Mutational analysis of a minibinder against a bacterial short chain dehydrogenase

The target is a bacterial short chain dehydrogenase.

Target sequence: MELQGKTALVTGATAGIGRDIARTLAGAGARVVVTGRDPERGAETAAAIEAEGGTAGFVVADLGDLDSLRALADEVGEVDILVNNAGIFPFAPAIEQDVATYEQLFAVNVRAPFFLTAALVPKMAAKGEGVIVNVSSIAASIAVPDSSVYSATKVKL

Starting minibinder sequence: MSLRDRLLPLLLDILNGNFRRFRKNKDDDDDDVEVTPYDDDVTIIVFRYRNDDDIITIPITIYSIR

Predicted structure:
């Protein structure tokens, strides 16, 4: 299989395009680690991948919590493919959102991809191989890479 | 055609280092997928998924670490 022996970490993989990406990578032979806050939905996603003949696991993490992100990175170890897909987008104009909501949006949509990339890229660079896949939210579609994640991928060891 | 069927070949080509093949050149027959190489290590894919009622645009940025 094309990805046999590869490990992928996929955030936001319990629904939508994240689930399709996780199932696709597993179908190509990768071991897929699904992560999220809901253990029941995570276990269901991993079980569905295994029912299709793939290899998957679930690791509980709160992407809005930096300590949880660091624990996630430590637990998964070496990863060949990082898919940053998790995101939240409240359906309300920005002027009506409070500070706490803004801070949660930033933590999940911006900070989490940055710190996961920063934690995992040095291991990828040491191997001389690795891929980061960033899936933007539909409301924040940008043709140019997120500058914070882009900067993390250019850090040399 | 599902999102999986359009996205999978592109992801696999990128993941296997098969960079030239995932771009079907500038062929306009595939309106649902736009691929823009930003530099040697960065590729931007704009994926448009259509169903009966909605068009969903999904920008995906892929960074290769080498």
């Amino acid at each position: 299989m094309e990805l046999q022996g590869k490990t992928a970490l996929v955030t936001g993989a319990t629904a939508g395009i994240g689930r399709d990406i996780a199932r696709t990578l597993a179908g190509a032979g990768a071991r897929v680690v699904v992560t999220g806050r809901d253990p029941e939905r995570g276990a269901e996603t991993a079980a569905a991948i295994e029912a299709e003949g793939g290899t998957a696991g679930f690791v509980v993490a709160d992407l809005g919590d930096l300590d949880s992100l660091r624990a996630l990175a430590d637990e998964v170890g070496e990863v060949d493919i990082l898919v940053n897909n998790a995101g939240i987008f409240p359906f309300a104009p920005a002027i009506e959102q409070d500070v706490a909501t803004y801070e949660q949006l930033f933590a999940v949509n911006v900070r989490a991809p940055f710190f996961l990339t920063a934690a995992l890229v040095p291991k990828m660079a040491a191997k001389g191989e690795g891929v980061i896949v960033n899936v933007s939210s539909i409301a924040a579609s940008i043709a140019v890479p997120d500058s914070s994640v882009y900067s993390a991928t250019k850090v040399k060891l | 055609m599902s999102l999986r069927d359009r996205l999978l070949p592109l992801l696999l080509d990128i993941l296997n280092g098969n960079f030239r093949r995932f771009r079907k050149n500038k062929d306009d027959d595939d309106d649902d997928v736009e691929v823009t190489p930003y530099d040697d290590d960065v590729t931007i894919i704009v994926f448009r998924y259509r169903n009966d009622d909605d068009i969903i645009t999904i920008p995906i940025t892929i960074y290769s670490i080498r």

All structures and binding outcomes described here come from computation, and none has been measured experimentally.

The first variant carries L8A in the binder's first helix, where Leu8 rests against target Thr24. Upon L8A, the complex is predicted to form about as readily as before. Ala8 still reaches Thr24, which suggests that a methyl group is enough for this contact. The starting sequence remains the working design.

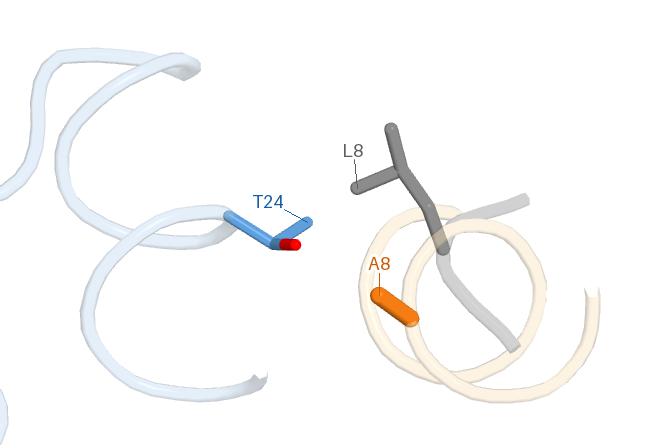
L8A beside target Thr24, with the old side chain in gray, the new one in orange and target residues in blue. Throughout, dashed lines are the polar contacts of just the one model drawn; the text goes by what most predictions agree on, which may be fewer bonds.

I14V + I55L alters the first helix and the third strand, at positions where neither isoleucine has a steady contact with the target. The computed call is better, and the variant becomes the working design. Val14 now packs against target Val131, while Leu55 makes no lasting contact. Binder Leu3 also picks up target Asp20, and binder Tyr49 picks up target Ile17. The smaller valine may let the helix settle against a nonpolar strand residue, but the effects of the two mutations cannot be separated.

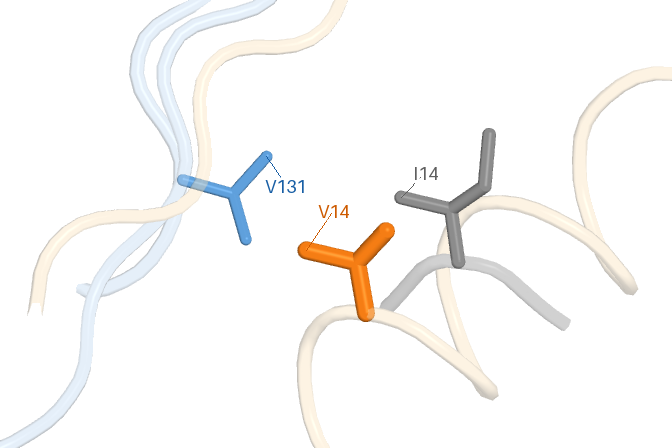
I14V with target Val131.

R4F replaces a helix arginine that lies against target Thr24 and hydrogen bonds to its backbone. In summary, the prediction is an improvement, and R4F is carried forward. Phe4 itself only grazes target Val131, but the binder moves. Its Leu3 leaves target Asp20 and Ile21 for Lys6, Asp80 and Ile81, and its Leu7 also leaves Ile21. The benefit probably comes from this repositioning of the helix, perhaps allowed by release of the arginine's hydrogen bond, more than from packing of the new ring.

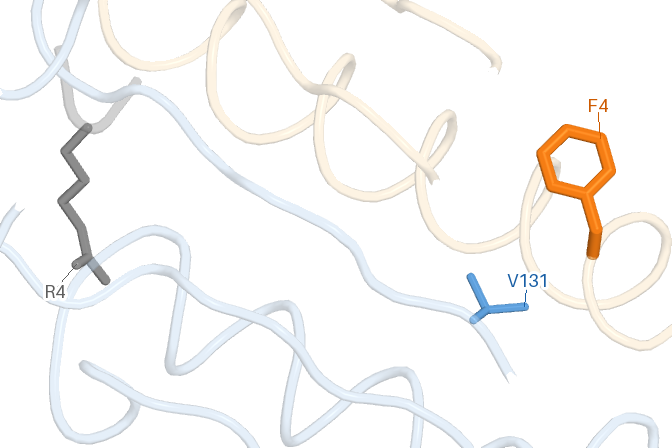
R4F near target Val131, with the old binder superposed on the new pose.

L10E + Y63I changes two interface residues. Binder Leu10 touches target Leu3, Thr24 and Ala28, and Tyr63 both packs on target Ile132 and pairs with it through the backbone. Predicted affinity for the target is maintained, and the working design stays as it is. Glu10 retains only Ala28, Ile63 preserves both interactions with Ile132, and binder Ile62 loses target Val133. Backbone pairing does not require an aromatic ring, which may explain the tolerance at position 63.

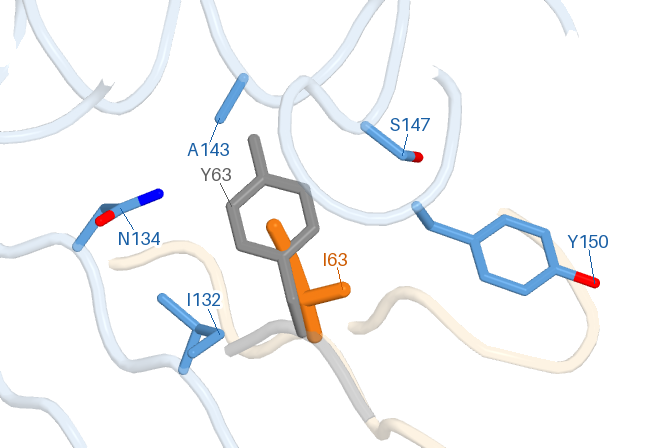
Y63I with target Ile132, Asn134, Ala143, Ser147 and Tyr150.

In F4L + L7I, the outgoing residues are Phe4, at the margin of target Val131, and Leu7, which sits on target Ile81 and Val131. Upon these mutations, the modelled complex forms about as readily, and neither is kept. Leu4 and Ile7 reproduce the contacts of their predecessors. The result suggests that position 4 does not need a ring and that position 7 accepts another aliphatic side chain of the same size.

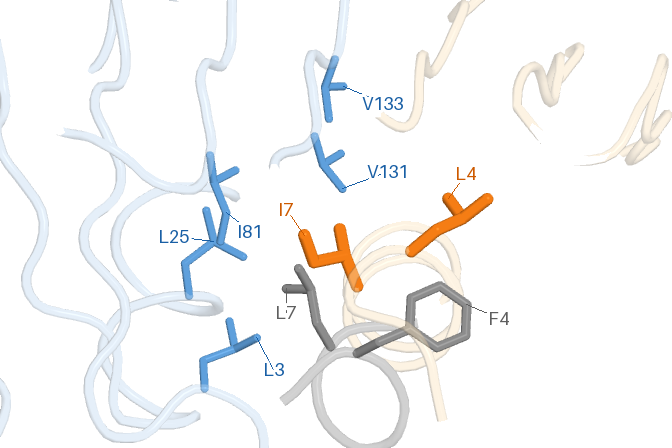
F4L + L7I with target Leu3, Leu25, Ile81, Val131 and Val133.

R6V removes a helix arginine that packs on target Glu2 and hydrogen bonds to its backbone, while lying near the like charge of target Lys6. The predicted call is no real difference, so Arg6 stays. Val6 touches target Glu2 and Leu3. Elsewhere, binder Pro59 gains target Ile138 and binder Leu15 loses target Ile17. Relief of charge repulsion and added nonpolar contact may offset the missing hydrogen bond.

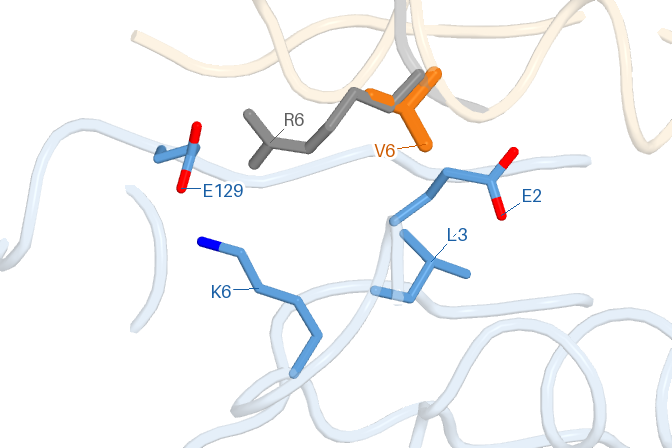
R6V with target Glu2, Leu3, Lys6 and Glu129.

L7N + I56L pairs a mutation of Leu7, the partner of target Ile81 and Val131, with one of Ile56, which has no stable target contact in the working design. The computed summary is a setback, and both are dropped. Asn7 barely reaches Val131, and Leu56 remains uninvolved. As the pose shifts, binder Leu10 trades target Thr24 for Glu2, Val14 loses target Asp20, and Leu15 gains target Ile21. A polar amide is a poor match for an isoleucine and valine surface, making L7N the likelier cause, although it is not tested alone.

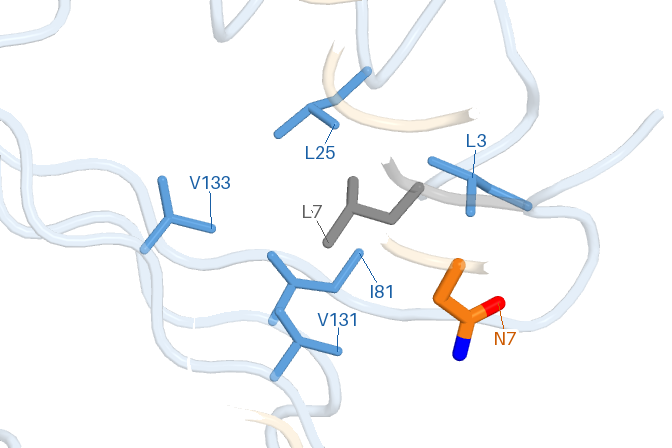
L7N with target Leu3, Leu25, Ile81, Val131 and Val133.

I62E falls in the third strand, where Ile62 packs against target Val133. Predicted affinity worsens sharply, and the mutation is rejected. The binder can no longer be placed on the target with confidence. The Val133 contact also disappears in L10E + Y63I at no apparent cost, so its loss alone is an unlikely explanation. More plausibly, a carboxylate is difficult to accommodate among the nonpolar side chains beside the paired strands.

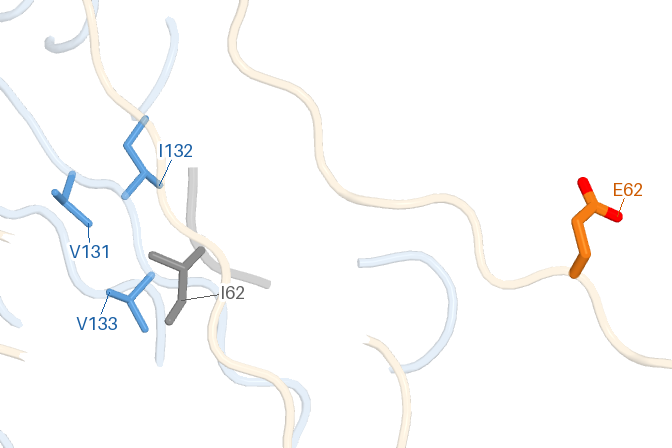
I62E with target Val131, Ile132 and Val133, shown on the earlier design's pose.

L55M changes a third-strand leucine that has no persistent contact with the target. Upon L55M, complex formation is expected to be about as favorable as before, and Leu55 is retained. Met55 likewise finds no partner, consistent with a side chain that contributes little to the interface.

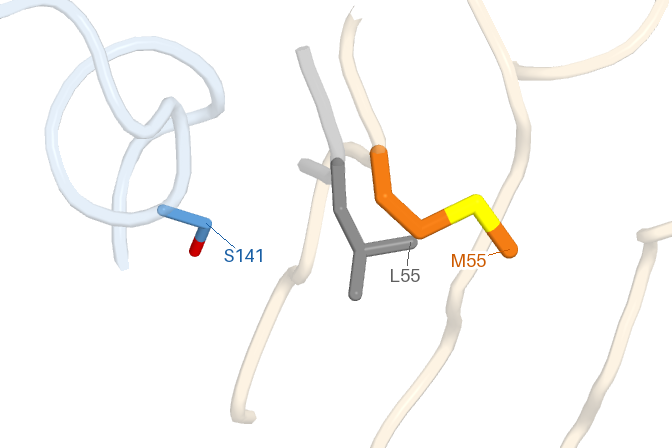
L55M near target Ser141.

L7A shortens the helix leucine that covers target Ile81 and Val131. The modelled call is worse, and the working design keeps Leu7. Ala7 only brushes Ile81, while binder Leu11 loses target Val133 and binder Ile65 loses target Val121. Taken with the isoleucine and asparagine variants, this single mutation suggests that position 7 needs both bulk and nonpolar character, and that it helps to seat other parts of the interface.

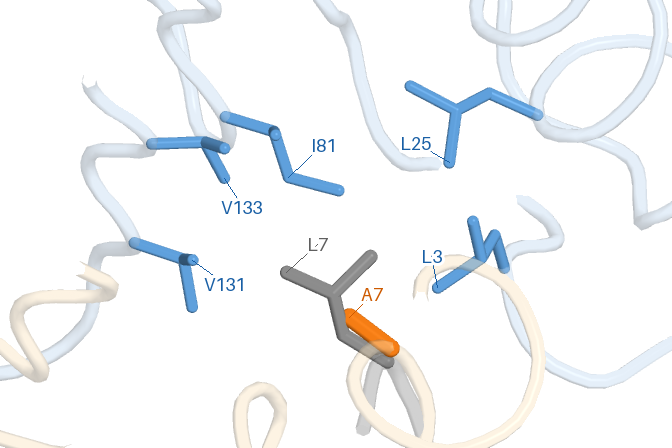
L7A with target Leu3, Leu25, Ile81, Val131 and Val133.

D32T + D54R replaces aspartates in the first and third strands, neither of which engages the target steadily. The predicted summary is an improvement, and both enter the working design. Thr32 and Arg54 form no steady contacts either, and binder Leu15 loses target Ile17, so the contacts do not explain the gain. Reduced repulsion within this aspartate-rich binder is one possibility, as is the preference of threonine for strands.

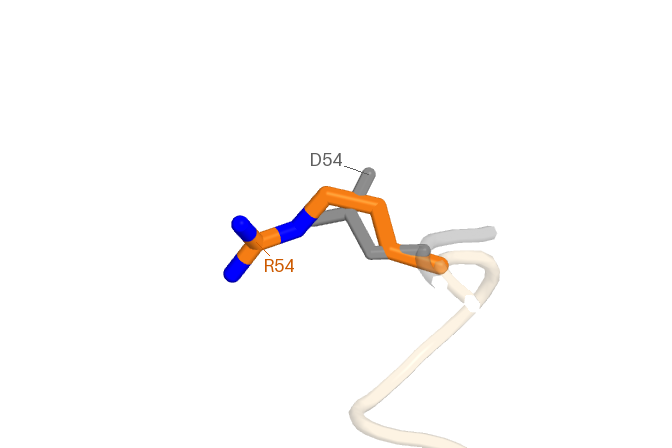
D54R with the old binder superposed on the new pose and no target residue near enough to draw.

P59T alters a third-strand proline that packs on target Ser136 and shares a backbone hydrogen bond with it. Computed affinity is essentially maintained, and the mutation is not adopted at this step. Thr59 keeps the hydrogen bond but not the packing. In a shifted pose, binder Asp53 and Leu55 pair through the backbone with target Ile142 and Ala140, respectively, and binder Ile58 meets target Ile17. Threonine has the backbone NH that proline lacks and may allow a more regular strand, yet the longer pairing brings no clear predicted benefit.

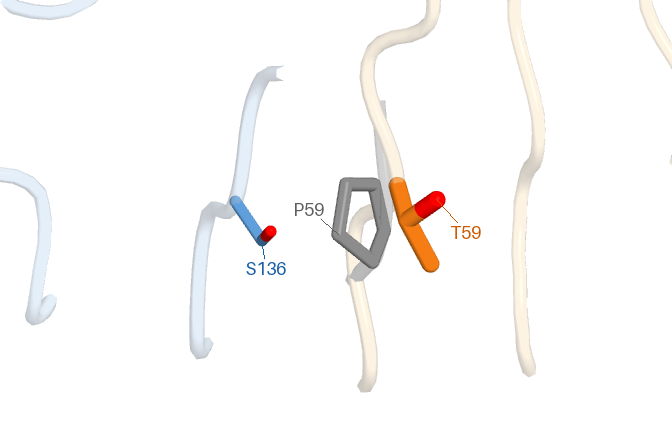
P59T at target Ser136, with the old binder superposed on the new pose.

R6H + R20W + Y63V involves Arg6, which packs on and hydrogen bonds to target Glu2; Arg20, which has no steady partner; and Tyr63, which packs on and pairs with target Ile132. Upon these mutations, the complex is predicted to form about as readily, and the working design is unchanged. His6 keeps only the packing, Trp20 finds no contact, and Val63 keeps only the backbone bond. The pose moves and binder Ile62 loses target Val133. Again, the Arg6 hydrogen bond and the Tyr63 ring both appear dispensable.

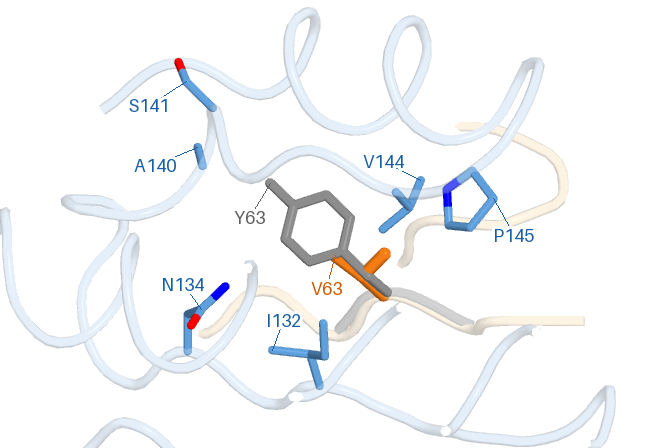
Y63V with target Ile132, Asn134, Ala140, Ser141, Val144 and Pro145.

R20P substitutes the first-helix arginine that makes no steady contact with the target. The computed call is worse, and Arg20 remains. Pro20 has no target partner either, but the pose shifts. Because tryptophan is tolerated here in the preceding variant, loss of the arginine is probably not the problem. Proline cannot donate a helical hydrogen bond and may distort the helix that presents the binding residues.

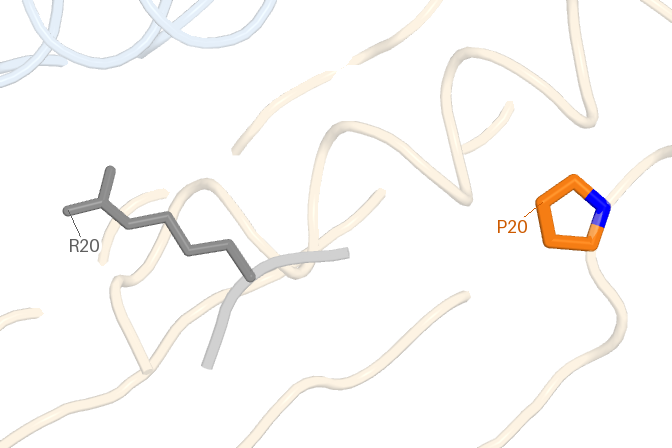
R20P with the old binder superposed on the new pose and no target residue within drawing range.

L3M + I60D changes both the helix and the third strand. Binder Leu3 nestles among target Lys6, Asp80, Ile81, Glu129, Gly130 and Val131, and Ile60 lies against target Val135. In summary, the prediction is a severe setback, and the pair is discarded. No reliable binding pose emerges. By analogy with I62E, placing an acid against a target valine is the more likely cause, but the methionine may also fit poorly in the site that Leu3 occupies.

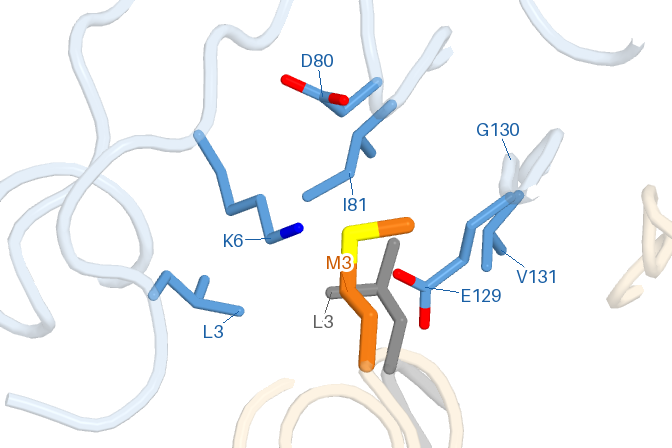
L3M with target Lys6, Asp80, Ile81, Glu129, Gly130 and Val131.

L7A + V46I + P59T combines mutations at Leu7, which contacts target Ile81 and Val131; Val46, a second-strand residue without a steady target contact; and Pro59, which packs on and pairs with target Ser136. Predicted affinity worsens, and the combination is not retained. Ala7 and Ile46 have no stable contacts, while Thr59 keeps its backbone bond. The pose shifts, binder Asp53 and Leu55 again pair with target Ile142 and Ala140, and binder Arg50 packs on Ile142. The earlier single mutations point to L7A as the liability, and the extended pairing apparently cannot make up for it.

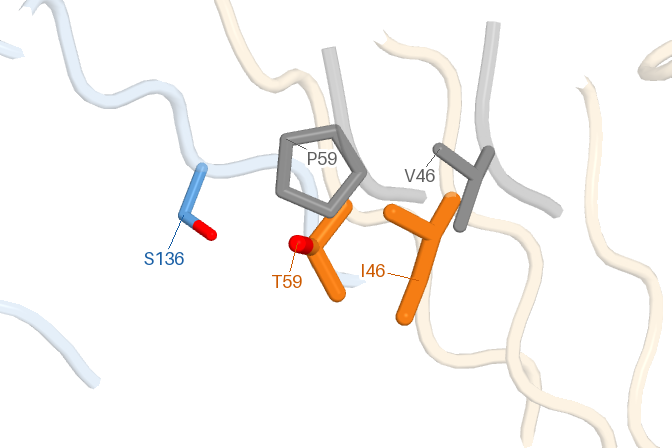
V46I and P59T, with target Ser136.

I65Q lies near the end of the third strand. Ile65 packs among target Val121, Met124, Ala125, Gly130 and Ile132 and forms a backbone hydrogen bond with Gly130. Upon I65Q, the modelled complex forms far less readily, so Ile65 stays. Gln65 only skims target Gly128 and Gly130, and the backbone bond is gone. The binder shifts, and its Thr57 gains a hydrogen bond to target Ser141. Ile65 appears to anchor the strand in a hydrophobic pocket between a target helix and strand, a role that a polar amide fills poorly.

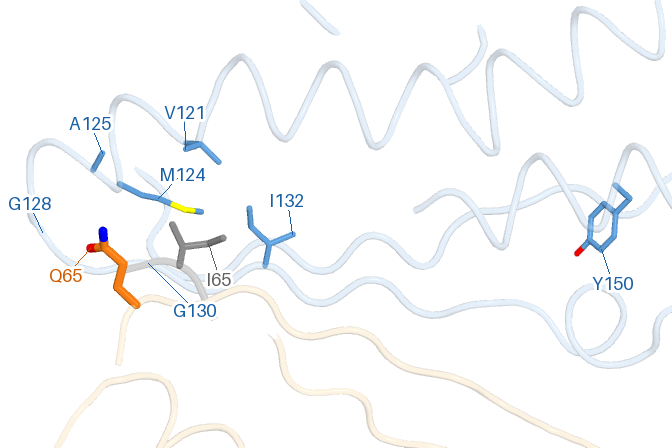
I65Q with target Val121, Met124, Ala125, Gly128, Gly130, Ile132 and Tyr150.

N18M + P59T changes Asn18, a helix residue with no steady target contact, together with Pro59, which packs and hydrogen bonds at target Ser136. The predicted call is better, and both mutations join the working design. Met18 packs on target Ile17, as does binder Ile58. Thr59 preserves the backbone bond, and binder Ile62 loses target Val133. Since P59T alone is neutral on the same background, the gain probably depends on the long, nonpolar methionine reaching Ile17. Whether it also needs Thr59 is untested.

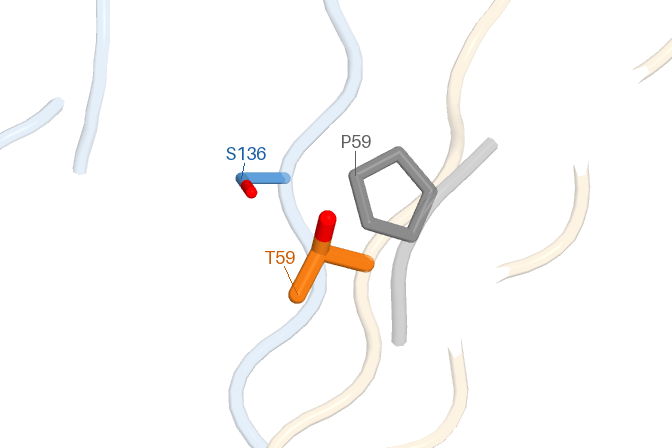
P59T with target Ser136.

D31P + V33I + E34T covers a loop residue and the adjoining part of the first strand, where none of the original residues holds a contact with the target. The computed summary is an improvement, and all three are carried forward. The new residues make no steady contacts either, leaving the gain unexplained by the interface. Proline may stiffen the loop, and removing two acids may steady the binder's fold, but no individual mutation can be credited.

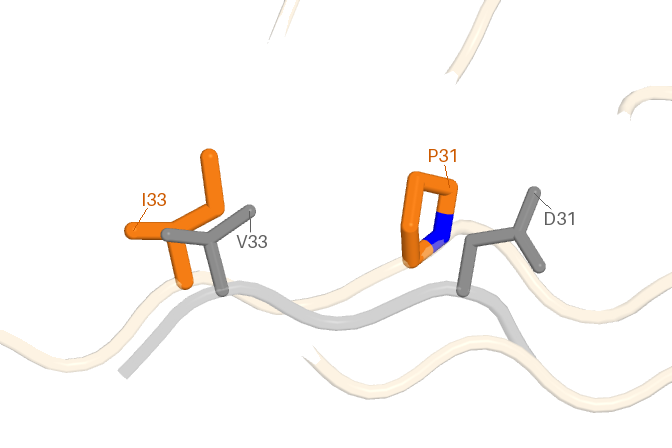
D31P and V33I, with no target residue close enough to draw.

This variant is the best design overall, carrying R4F + I14V + N18M + D31P + D32T + V33I + E34T + D54R + I55L + P59T. It is predicted to bind far better than the starting design, and its interface is modelled with confidence.

Final sequence: MSLFDRLLPLLLDVLNGMFRRFRKNKDDDDPTITVTPYDDDVTIIVFRYRNDDRLITITITIYSIR

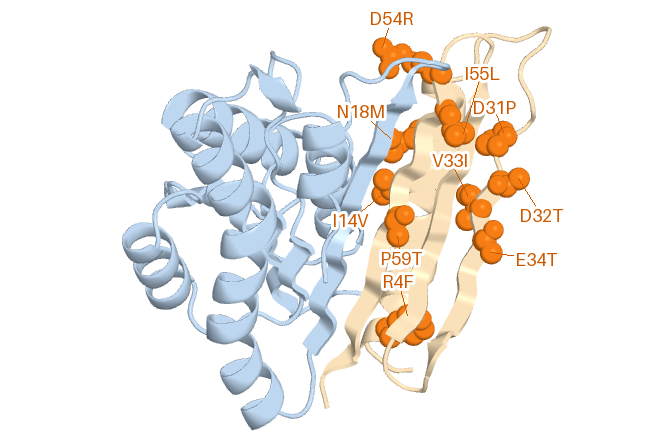
The final complex, with the target in pale blue, the binder in pale orange and side chains that differ from the start as orange spheres.

For this target, the predictions favor a binder that pairs a strand with the target's strand and lays a nonpolar helix face alongside it. Binder Asp53, Leu55, Thr57, Thr59, Thr61, Tyr63 and Ile65 form backbone hydrogen bonds along the target from Ile142 to Gly130. Side chains can vary at positions 55, 59 and 63, whereas position 65 favors a hydrophobic anchor such as isoleucine for the pocket at target Val121, Met124, Ala125 and Ile132.

On the helix, position 7 favors leucine or isoleucine against target Ile81 and Val131, with binder Leu3 packed nearby. Binder Leu11, Val14 and Met18 cover the nonpolar surface around target Ile17 and Ile21, and binder Arg21 forms a salt bridge with target Asp20. Positions 6, 8 and 10 appear more permissive, and variants that remove acids away from the interface fare well. The predictions argue against a small or polar residue at position 7, glutamine at position 65, proline at helix position 20, and an acid at position 62 or, less certainly, position 60.